Designing a nanobody against a Gcp-like domain-containing protein

The target is a Gcp-like domain-containing protein from the Parcubacteria group.

Target sequence: MILCIDTTQKEKLEVRIYDSRREQSDMISVPFFCNESELLLKTIDDILKKNTLQKPQGIIVVKGATGRFSRIRLGVTITNALGFAWDVPVFGILQNEEIESAVHTISESAGFEAPVIPVYDKEPNVI

Starting nanobody, numbered sequentially along the chain: EVQLVESGGGLVQAGGSLRLSCVASGITIRDDMMAWYRQPPGNERDWVATIYGDETKYADSVKGRFTVSRDNAKNTLYLQMNSLEPEDTATYYCWDLDNSIWGQGTLVTVSS

Predicted complex (target, then binder):
Amino acid sequence: MILCIDTTQKEKLEVRIYDSRREQSDMISVPFFCNESELLLKTIDDILKKNTLQKPQGIIVVKGATGRFSRIRLGVTITNALGFAWDVPVFGILQNEEIESAVHTISESAGFEAPVIPVYDKEPNVI
Amino acid sequence: EVQLVESGGGLVQAGGSLRLSCVASGITIRDDMMAWYRQPPGNERDWVATIYGDETKYADSVKGRFTVSRDNAKNTLYLQMNSLEPEDTATYYCWDLDNSIWGQGTLVTVSS
């Protein structure tokens, strides 16, 4: 089971589960509001419990899209932290990339290696 | 001003050792997820190691030879590189994942 995190949509966040056949088997979509980090973590916990999982076998995150820097950073930071703590592979996709290819690639990995690096539509501050 | 500054690079013979430093200013790196990357000449950037809290993970190519550590009192991340090989030649960068900032890099050249 592969977890997919998309925080890049305008008014909502989505988490999805992909099975061994690379098919989406579940999804939770919630509107954004206050405490976005807590909202994402709760949503992830909810979908894992709903599917009787203690952890996924890997995490895919949308690492770049047209949108707010803070939304991309939210998804990528939480993905890297969870991937590291669970020792599962992490993989980043752009908003227009096919998820099925990423599910295949990540399924061949065994543990956390390189973190996902976010891609922004403008350069982050370097102050 | 927020920045990461790497230092400690240089020329070393194969089998030698170097210790790289990454000094943070304008931010506190205590407990941040931090990483070392390297870019060999003419190649893409490669992941080397990640530290998060007290735990570390390493690329297979450096396991047993490289050690990451952090000194919170000095706000500094270290990379100890032992048993250096010519393929370790690269510009080494530190990256603070929590703050999304990179250092400017320090060049390591390993001669045979």
């Amino acid at each position: 089971m592969i977890l997919c995190i998309d925080t890049t949509q305008k008014e909502k966040l989505e988490v999805r589960i992909y099975d061994s056949r690379r098919e989406q088997s579940d999804m939770i979509s919630v509107p954004f509001f206050c405490n976005e980090s807590e909202l994402l973590l709760k949503t992830i916990d909810d979908i894992l419990k709903k599917n009787t999982l203690q952890k996924p076998q890997g995490i895919i995150v949308v690492k770049g899209a047209t949108g707010r820097f803070s939304r991309i950073r939210l998804g990528v930071t939480i993905t890297n932290a969870l991937g590291f703590a669970w020792d599962v592979p992490v993989f980043g996709i752009l908003q227009n990339e096919e998820i099925e290819s990423a599910v295949h690639t990540i399924s061949e990995s065994a543990g956390f290696e390189a973190p996902v690096i976010p891609v922004y539509d403008k350069e982050p501050n370097v102050i | 001003e927020v920045q990461l500054v790497e230092s400690g690079g240089g020329l070393v013979q194969a089998g030698g050792s170097l210790r790289l430093s990454c000094v943070a200013s304008g931010i506190t790196i205590r407990d941040d997820m931090m990483a070392w990357y390297r870019q060999p000449p003419g190649n893409e950037r490669d992941w080397v190691a990640t530290i998060y809290g007290d735990e570390t993970k390493y690329a297979d190519s450096v396991k047993g030879r490289f050690t990451v550590s952090r000194d919170n009192a000095k706000n500094t991340l270290y990379l100890q590189m032992n048993s250096l090989e010519p393929e370790d030649t690269a510009t080494y960068y530190c990256w603070d994942l929590d703050n999304s900032i990179w250092g400017q890099g320090t060049l390591v050249t390993v001669s045979s």

All structures and effects on binding described here are computed predictions, and none comes from a laboratory experiment.

The starting design is the initial reference, and the first variant made from it is M33→Q/G53→K/K57→R. The binder's M33, in CDR1, rests against target N80 and F84, while G53, in CDR2, has no consistent contact. K57, also in CDR2, lies against target F84 and F112 and forms a salt bridge with D87. For this variant, predicted binding is much lower. No reliable complex emerges, so the loss cannot be traced to any one edit, and the reference stands.

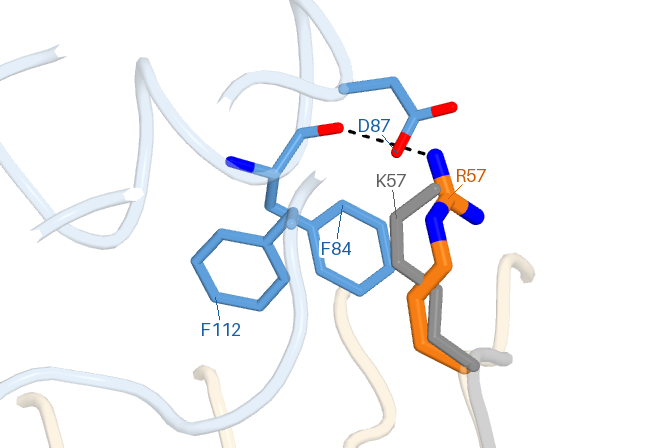
K57→R beside target F84, D87 and F112, with the old side chain in gray, the new one in orange and target residues in blue. These views use one predicted model apiece and draw its polar contacts as dashes; the discussion ignores those that don't recur across predictions.

L97→Y replaces a CDR3 leucine that contacts target N80 and P115. Per the model, the edit probably impairs recognition of the target, and it is dropped. The tyrosine keeps P115 and reaches I117 but leaves N80. The binder's M33 also gains target P115, while its W95 loses P118. A larger, rigid ring may fit this space less well than leucine and disturb its neighbors.

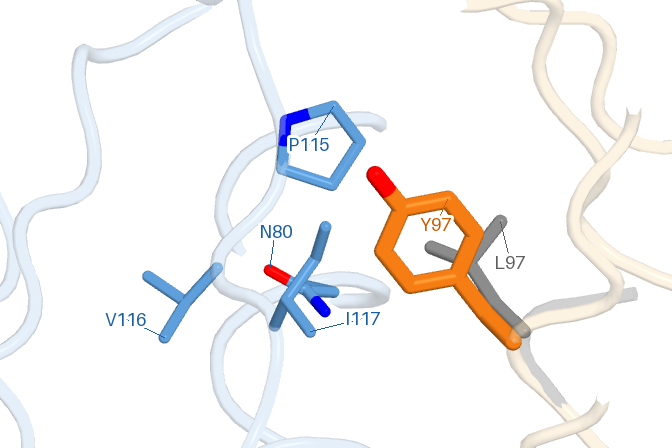
L97→Y with target N80, P115, V116 and I117.

W95→Y changes a CDR3 tryptophan that sits against I117 and P118 in a target loop. The model estimates that this edit boosts binding, and the variant becomes the reference. Y95 touches only I117, and the binder's L97 loses target N80, so added contact does not explain the gain. A smaller side chain may simply let the two surfaces settle together more comfortably.

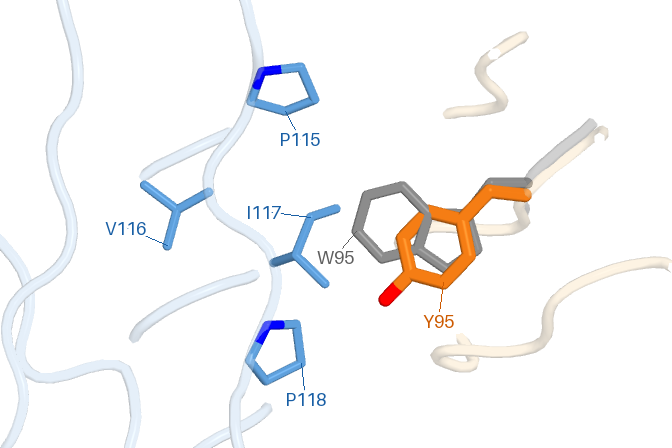
W95→Y with target P115, V116, I117 and P118.

K57→M alters the binder lysine that spans target F84, F112 and D87. This variant is thought to leave the binder far less able to bind, and it is set aside. The model cannot place it on the target with confidence. Methionine resembles the long nonpolar stem of lysine but lacks its charged tip, which suggests that pairing with D87 matters and that nonpolar contact alone is insufficient.

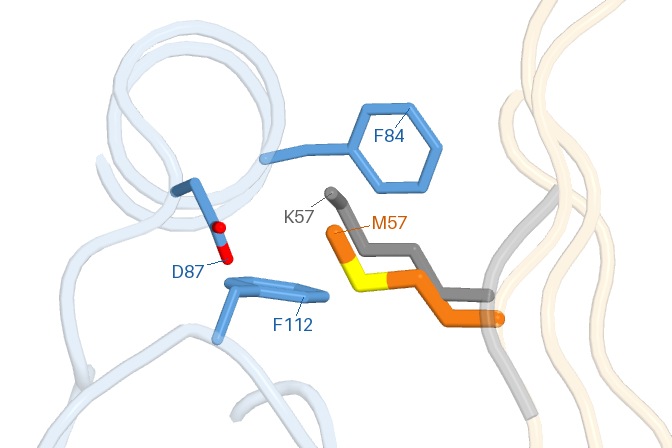
K57→M with target F84, D87 and F112.

T50→M lengthens a CDR2 residue that touches target F84. For this edit, predicted binding is about steady, and the reference keeps threonine. M50 contacts F112 and P115 as well as F84. The binder's M33 trades target F84 for T77 and A81, and its L97 regains N80. There seems to be room for a flexible nonpolar chain here, but the rearranged contacts bring no clear benefit.

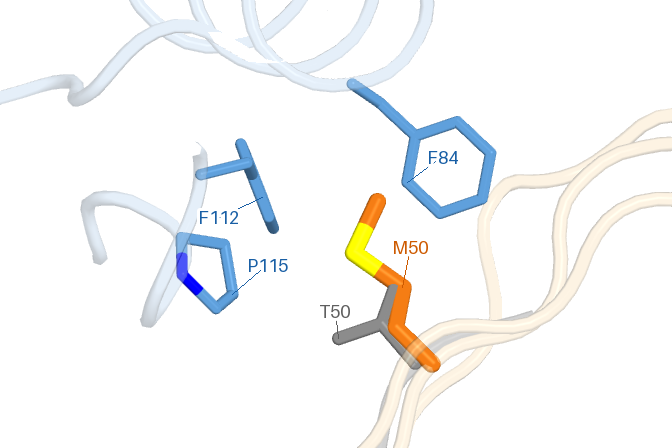
T50→M with target F84, F112 and P115.

T50→A/K57→F/N99→Y changes three binder residues: T50 against target F84, K57 between the two phenylalanines and D87, and N99 in CDR3, which only grazes target R73. Per the model, the combination probably impairs recognition severely, and it is discarded. It yields no dependable structure of the complex. Removing the charge at position 57 is a plausible cause, given the methionine result, although the other edits may contribute.

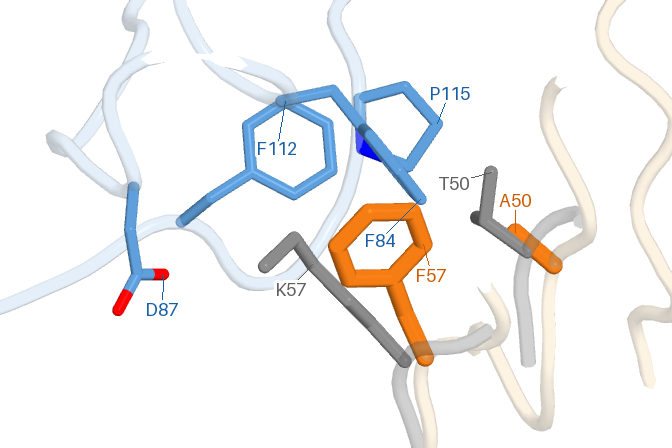
K57→F and T50→A laid onto the reference's pose, with target F84, D87, F112 and P115.

M33→V/Y95→L/L97→Y edits the binder's contacts with target N80 and F84 (M33), I117 (Y95) and P115 (L97). The model estimates that these edits greatly diminish binding, so the reference is unchanged. The variant finds no convincing position on the target. Tyrosine at 97 was already unfavorable alone, but this combination cannot show what either of the other edits does.

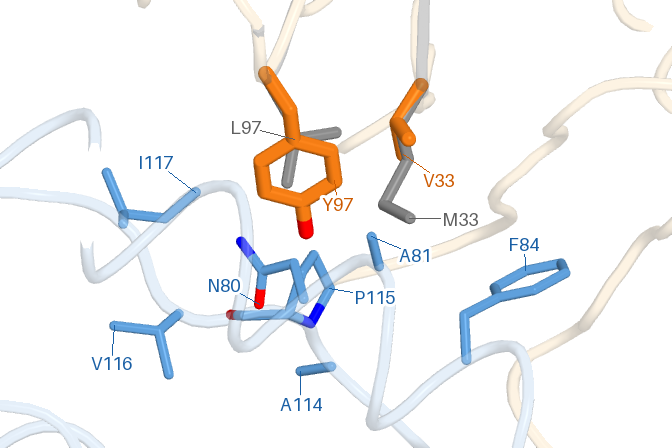
L97→Y and M33→V laid onto the reference's pose, with target N80, A81, F84 and A114 through I117.

K57→T puts a short polar residue in place of the binder lysine that touches target F84 and F112 and pairs with D87. The variant is thought to be much less able to bind and is not kept. T57 only brushes F84 and E113, and the salt bridge is gone. Threonine appears to lack both the reach and the charge that this site rewards.

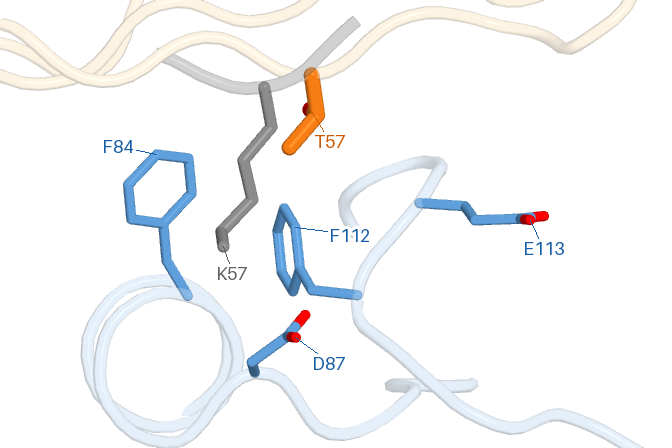
K57→T with target F84, D87, F112 and E113.

Y52→D/D54→G/Y95→W combines two CDR2 edits with a return to tryptophan at 95. The binder's Y52 lies on target A81 and F84, D54 has no lasting contact, and Y95 touches I117. For this variant, computed binding is much lower, and the reference stays. D52 keeps only F84, and G54 remains out of contact. W95 touches P115, I117 and P118. Elsewhere, the binder's Y37 gains a hydrogen bond to the backbone of target P115 and L97 regains N80, but S100 loses its hydrogen bond to target Y120. Undoing a favorable edit and placing an acid on a nonpolar patch could both outweigh the new contacts.

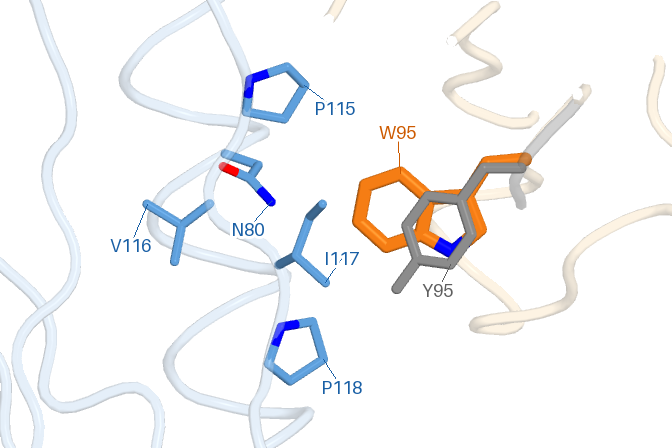
Y95→W with target N80 and P115 through P118.

M33→G/T50→I/L97→W alters the binder's M33, on target N80 and F84, its T50, on F84, and its L97, on P115. Per the model, recognition is probably badly impaired, and none of the edits is retained. No trustworthy binding geometry results. Glycine may leave a gap while tryptophan crowds the loop, but the separate effects are unknown.

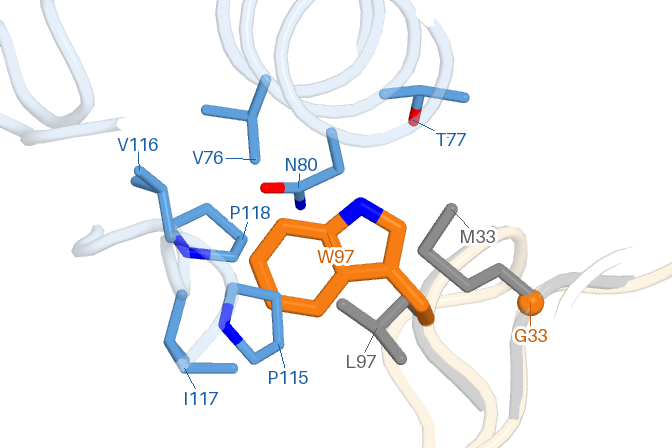
L97→W and M33→G laid onto the reference's pose, with target V76, T77, N80 and P115 through P118.

M33→L is a conservative edit to the binder residue resting on N80 and F84 of the target helix. The model estimates that it diminishes binding, so methionine stays. Leucine touches the same two residues, which leaves the loss unexplained by contacts. Perhaps the unbranched, flexible methionine follows the helix surface more closely.

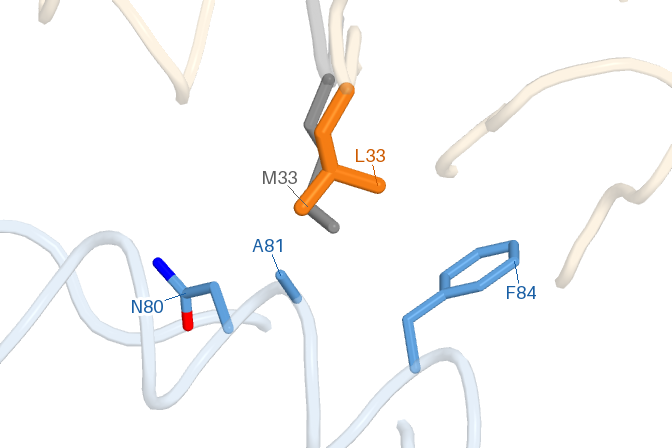
M33→L with target N80, A81 and F84.

L97→D introduces a charge where the binder's leucine meets target P115. This variant is thought to be far less able to bind, and leucine is retained. D97 leaves P115 to contact and hydrogen bond with N80. The binder's M33 gains target F112, and T50 gains a hydrogen bond to the E113 backbone, but W47 loses P115 and S100 loses its bond to Y120. The new hydrogen bonds probably cannot repay the cost of partly burying a carboxylate and uncovering the proline.

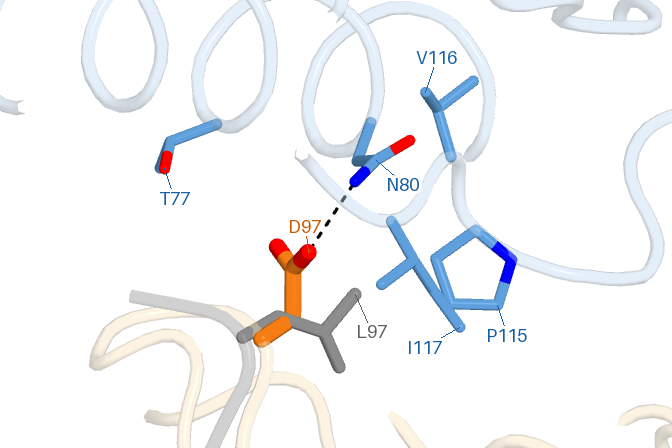
L97→D with target T77, N80, P115, V116 and I117.

K57→S/D98→S/N99→G shortens three binder side chains. K57 contacts target F84, F112 and D87, whereas in CDR3 D98 only skims R73 and T77, and N99 skims R73. For these edits, predicted binding is far lower, and the reference holds. The model offers no confident arrangement of the two proteins. Losing the lysine could be enough to account for this, though the CDR3 edits are not tested apart from it here.

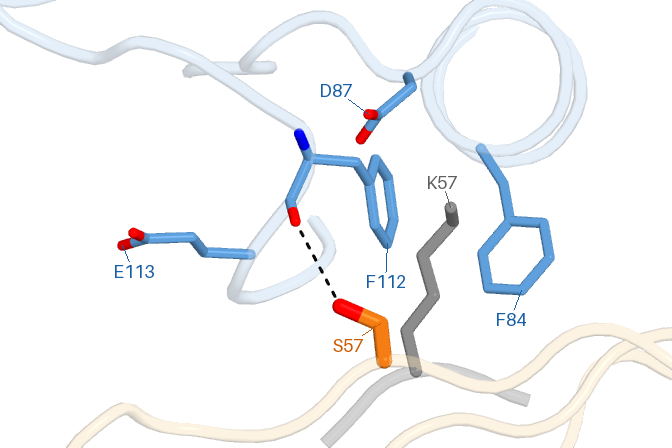
K57→S with target F84, D87, F112 and E113.

Y52→E replaces the binder's aromatic ring over target A81 and F84. Per the model, the edit probably causes a large loss of recognition, and it is not adopted. E52 keeps F84 but loses A81, and the hydrogen bond from binder S100 to target Y120 disappears. Aspartate gave the same two losses in the earlier combination. This nonpolar part of the helix seems better covered by a ring than by an acid.

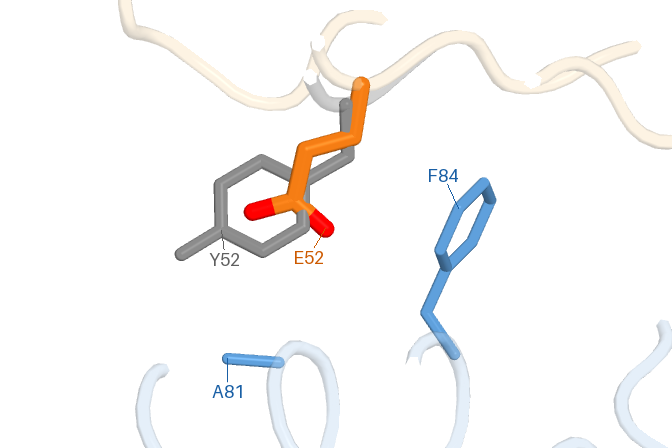
Y52→E with target A81 and F84.

E55→N/Y95→L/S100→F changes the binder's E55, in CDR2 against target F84, its Y95, against I117, and its S100, in CDR3 and hydrogen bonded to Y120. The model estimates that the combination boosts binding, and it becomes the reference with all three edits. N55 and L95 keep their predecessors' partners. F100 gives up the hydrogen bond and nestles among target R73, V76, T77, P118 and Y120, spanning helix and loop. In this design, the binder's N99 and the backbone of D98 also hydrogen bond to R73. Filling that site with a ring is an appealing explanation, but the three edits share the credit.

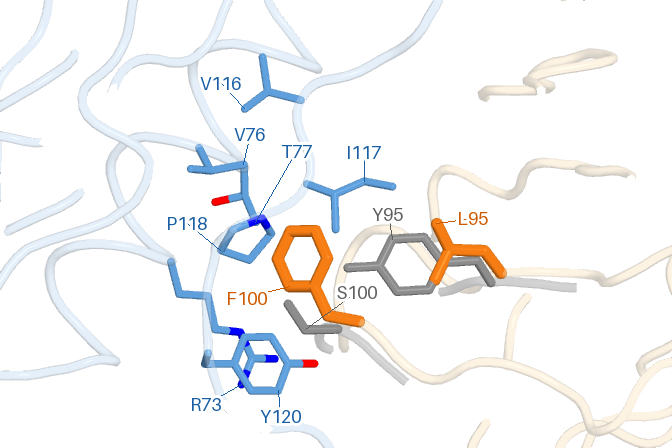
S100→F and Y95→L with target R73, V76, T77, V116, I117, P118 and Y120.

T50→R places a long, charged side chain where the binder's threonine now touches target F84 and F112. The variant is thought to be much less able to bind and goes no further. R50 keeps F112 and hydrogen bonds to the backbones of F112 and E113. However, the binder's K57 loses target F84, Y52 loses A81, and M33 loses N80 while gaining F112. Since methionine was tolerated, the likely trouble is the bulky charged tip, which may push the binder off the helix.

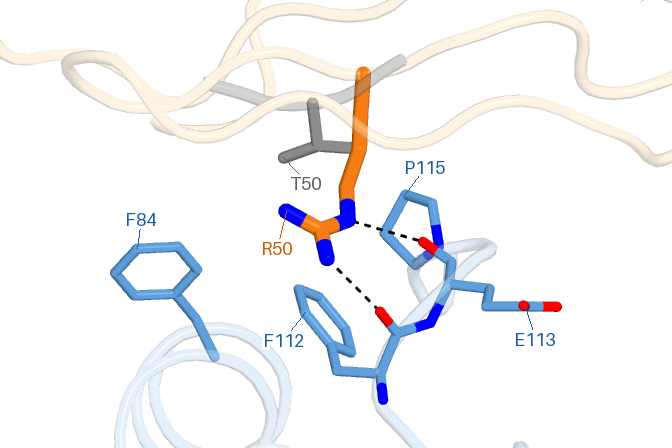
T50→R with target F84, F112, E113 and P115.

D98→L changes the binder residue whose backbone hydrogen bonds to target R73. For this edit, computed binding is essentially steady, and the reference keeps aspartate. L98 makes only glancing contact with R73 and T77, and the hydrogen bond is lost. That an acid and a nonpolar residue fare alike suggests that this position contributes little.

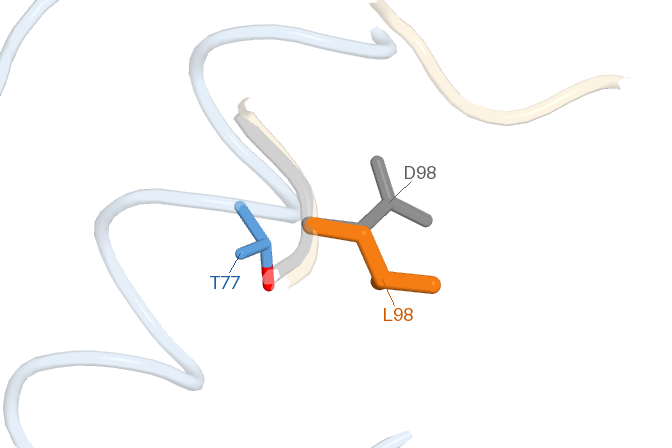
D98→L with target T77.

K57→R/N99→D/F100→S edits the binder's K57, on target F84, F112 and D87, its N99, bonded to R73, and its F100, lodged between helix and loop. Per the model, these edits probably impair recognition, and the reference is kept. R57 preserves the D87 salt bridge and F84 contact and adds a hydrogen bond to the F84 backbone, but loses F112. D99 forms a salt bridge with R73, while S100 scarcely reaches P118 and Y120. The added polar interactions apparently fail to replace the lost packing, which is consistent with a role for F100 without isolating it.

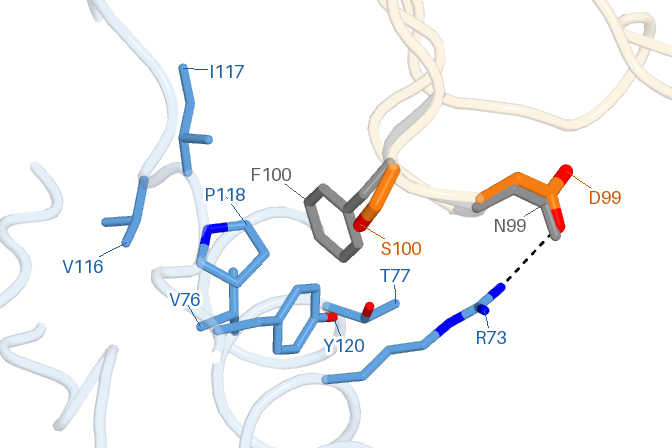
F100→S and N99→D with target R73, V76, T77, V116, I117, P118 and Y120.

T56→V/K57→Y/I101→V changes the binder's K57, with its contacts to target F84, F112 and D87, along with two peripheral residues. T56, in CDR2, lightly touches F84, and I101, in CDR3, has no regular partner. The model estimates that the combination sharply diminishes binding, and it is dropped. The complex is too uncertain to read contacts from. As with every uncharged replacement at 57, the missing salt bridge is a likely contributor.

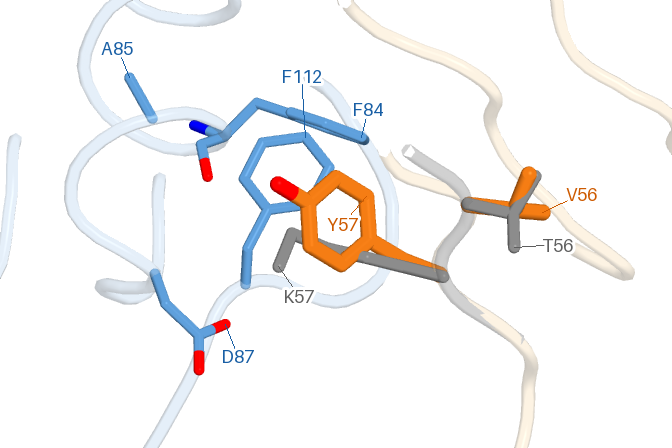
K57→Y and T56→V laid onto the reference's pose, with target F84, A85, D87 and F112.

The best design overall is therefore E55→N/W95→L/S100→F relative to the start, with position 95 reached by way of tyrosine. It is predicted to bind far better than the starting nanobody, and its interface is modelled with confidence.

Final sequence: EVQLVESGGGLVQAGGSLRLSCVASGITIRDDMMAWYRQPPGNERDWVATIYGDNTKYADSVKGRFTVSRDNAKNTLYLQMNSLEPEDTATYYCLDLDNFIWGQGTLVTVSS

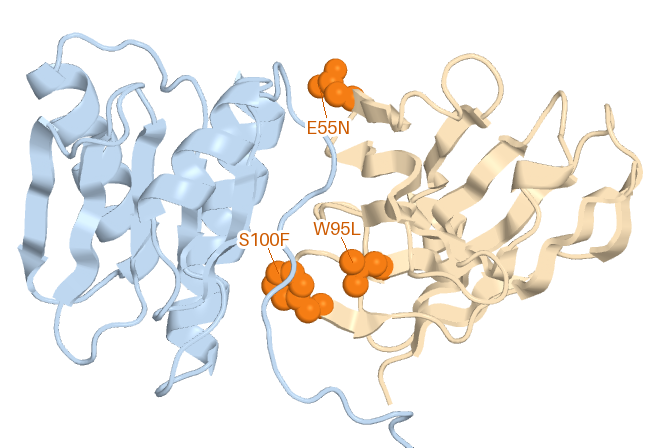
The whole final complex, with the target in pale blue, the binder in pale orange and the side chains that differ from the start as orange spheres.

The predictions favor a binder that covers both the target's helix from R73 to F84 and its loop from F112 to Y120 with well-fitted, largely nonpolar side chains, supported by one salt bridge. Binder position 57 needs length and positive charge to cross the target's F84 and F112 and reach D87. Lysine is preferred, and arginine can make the bridge but appears only in combinations that fare worse. Around target F84, the model favors a flexible methionine at binder position 33, an aromatic ring at 52, and an uncharged threonine or methionine at 50.

Along the target's loop, the binder's framework residues W47, Y37 and W102 provide contacts that no edit tests. Leucine at 97 suits target P115, and a residue smaller than tryptophan at 95 suits I117. Phenylalanine at 100, favored together with L95 and N55, fills the site between target V76, T77, P118 and Y120, while position 98 seems permissive.

The predictions argue against removing the charge at binder position 57, introducing an acid at 52 or 97, placing arginine at 50, or enlarging 97 to an aromatic ring. They also caution against trading close nonpolar packing for extra hydrogen bonds or salt bridges, since several variants gain such bonds and are still expected to bind less well.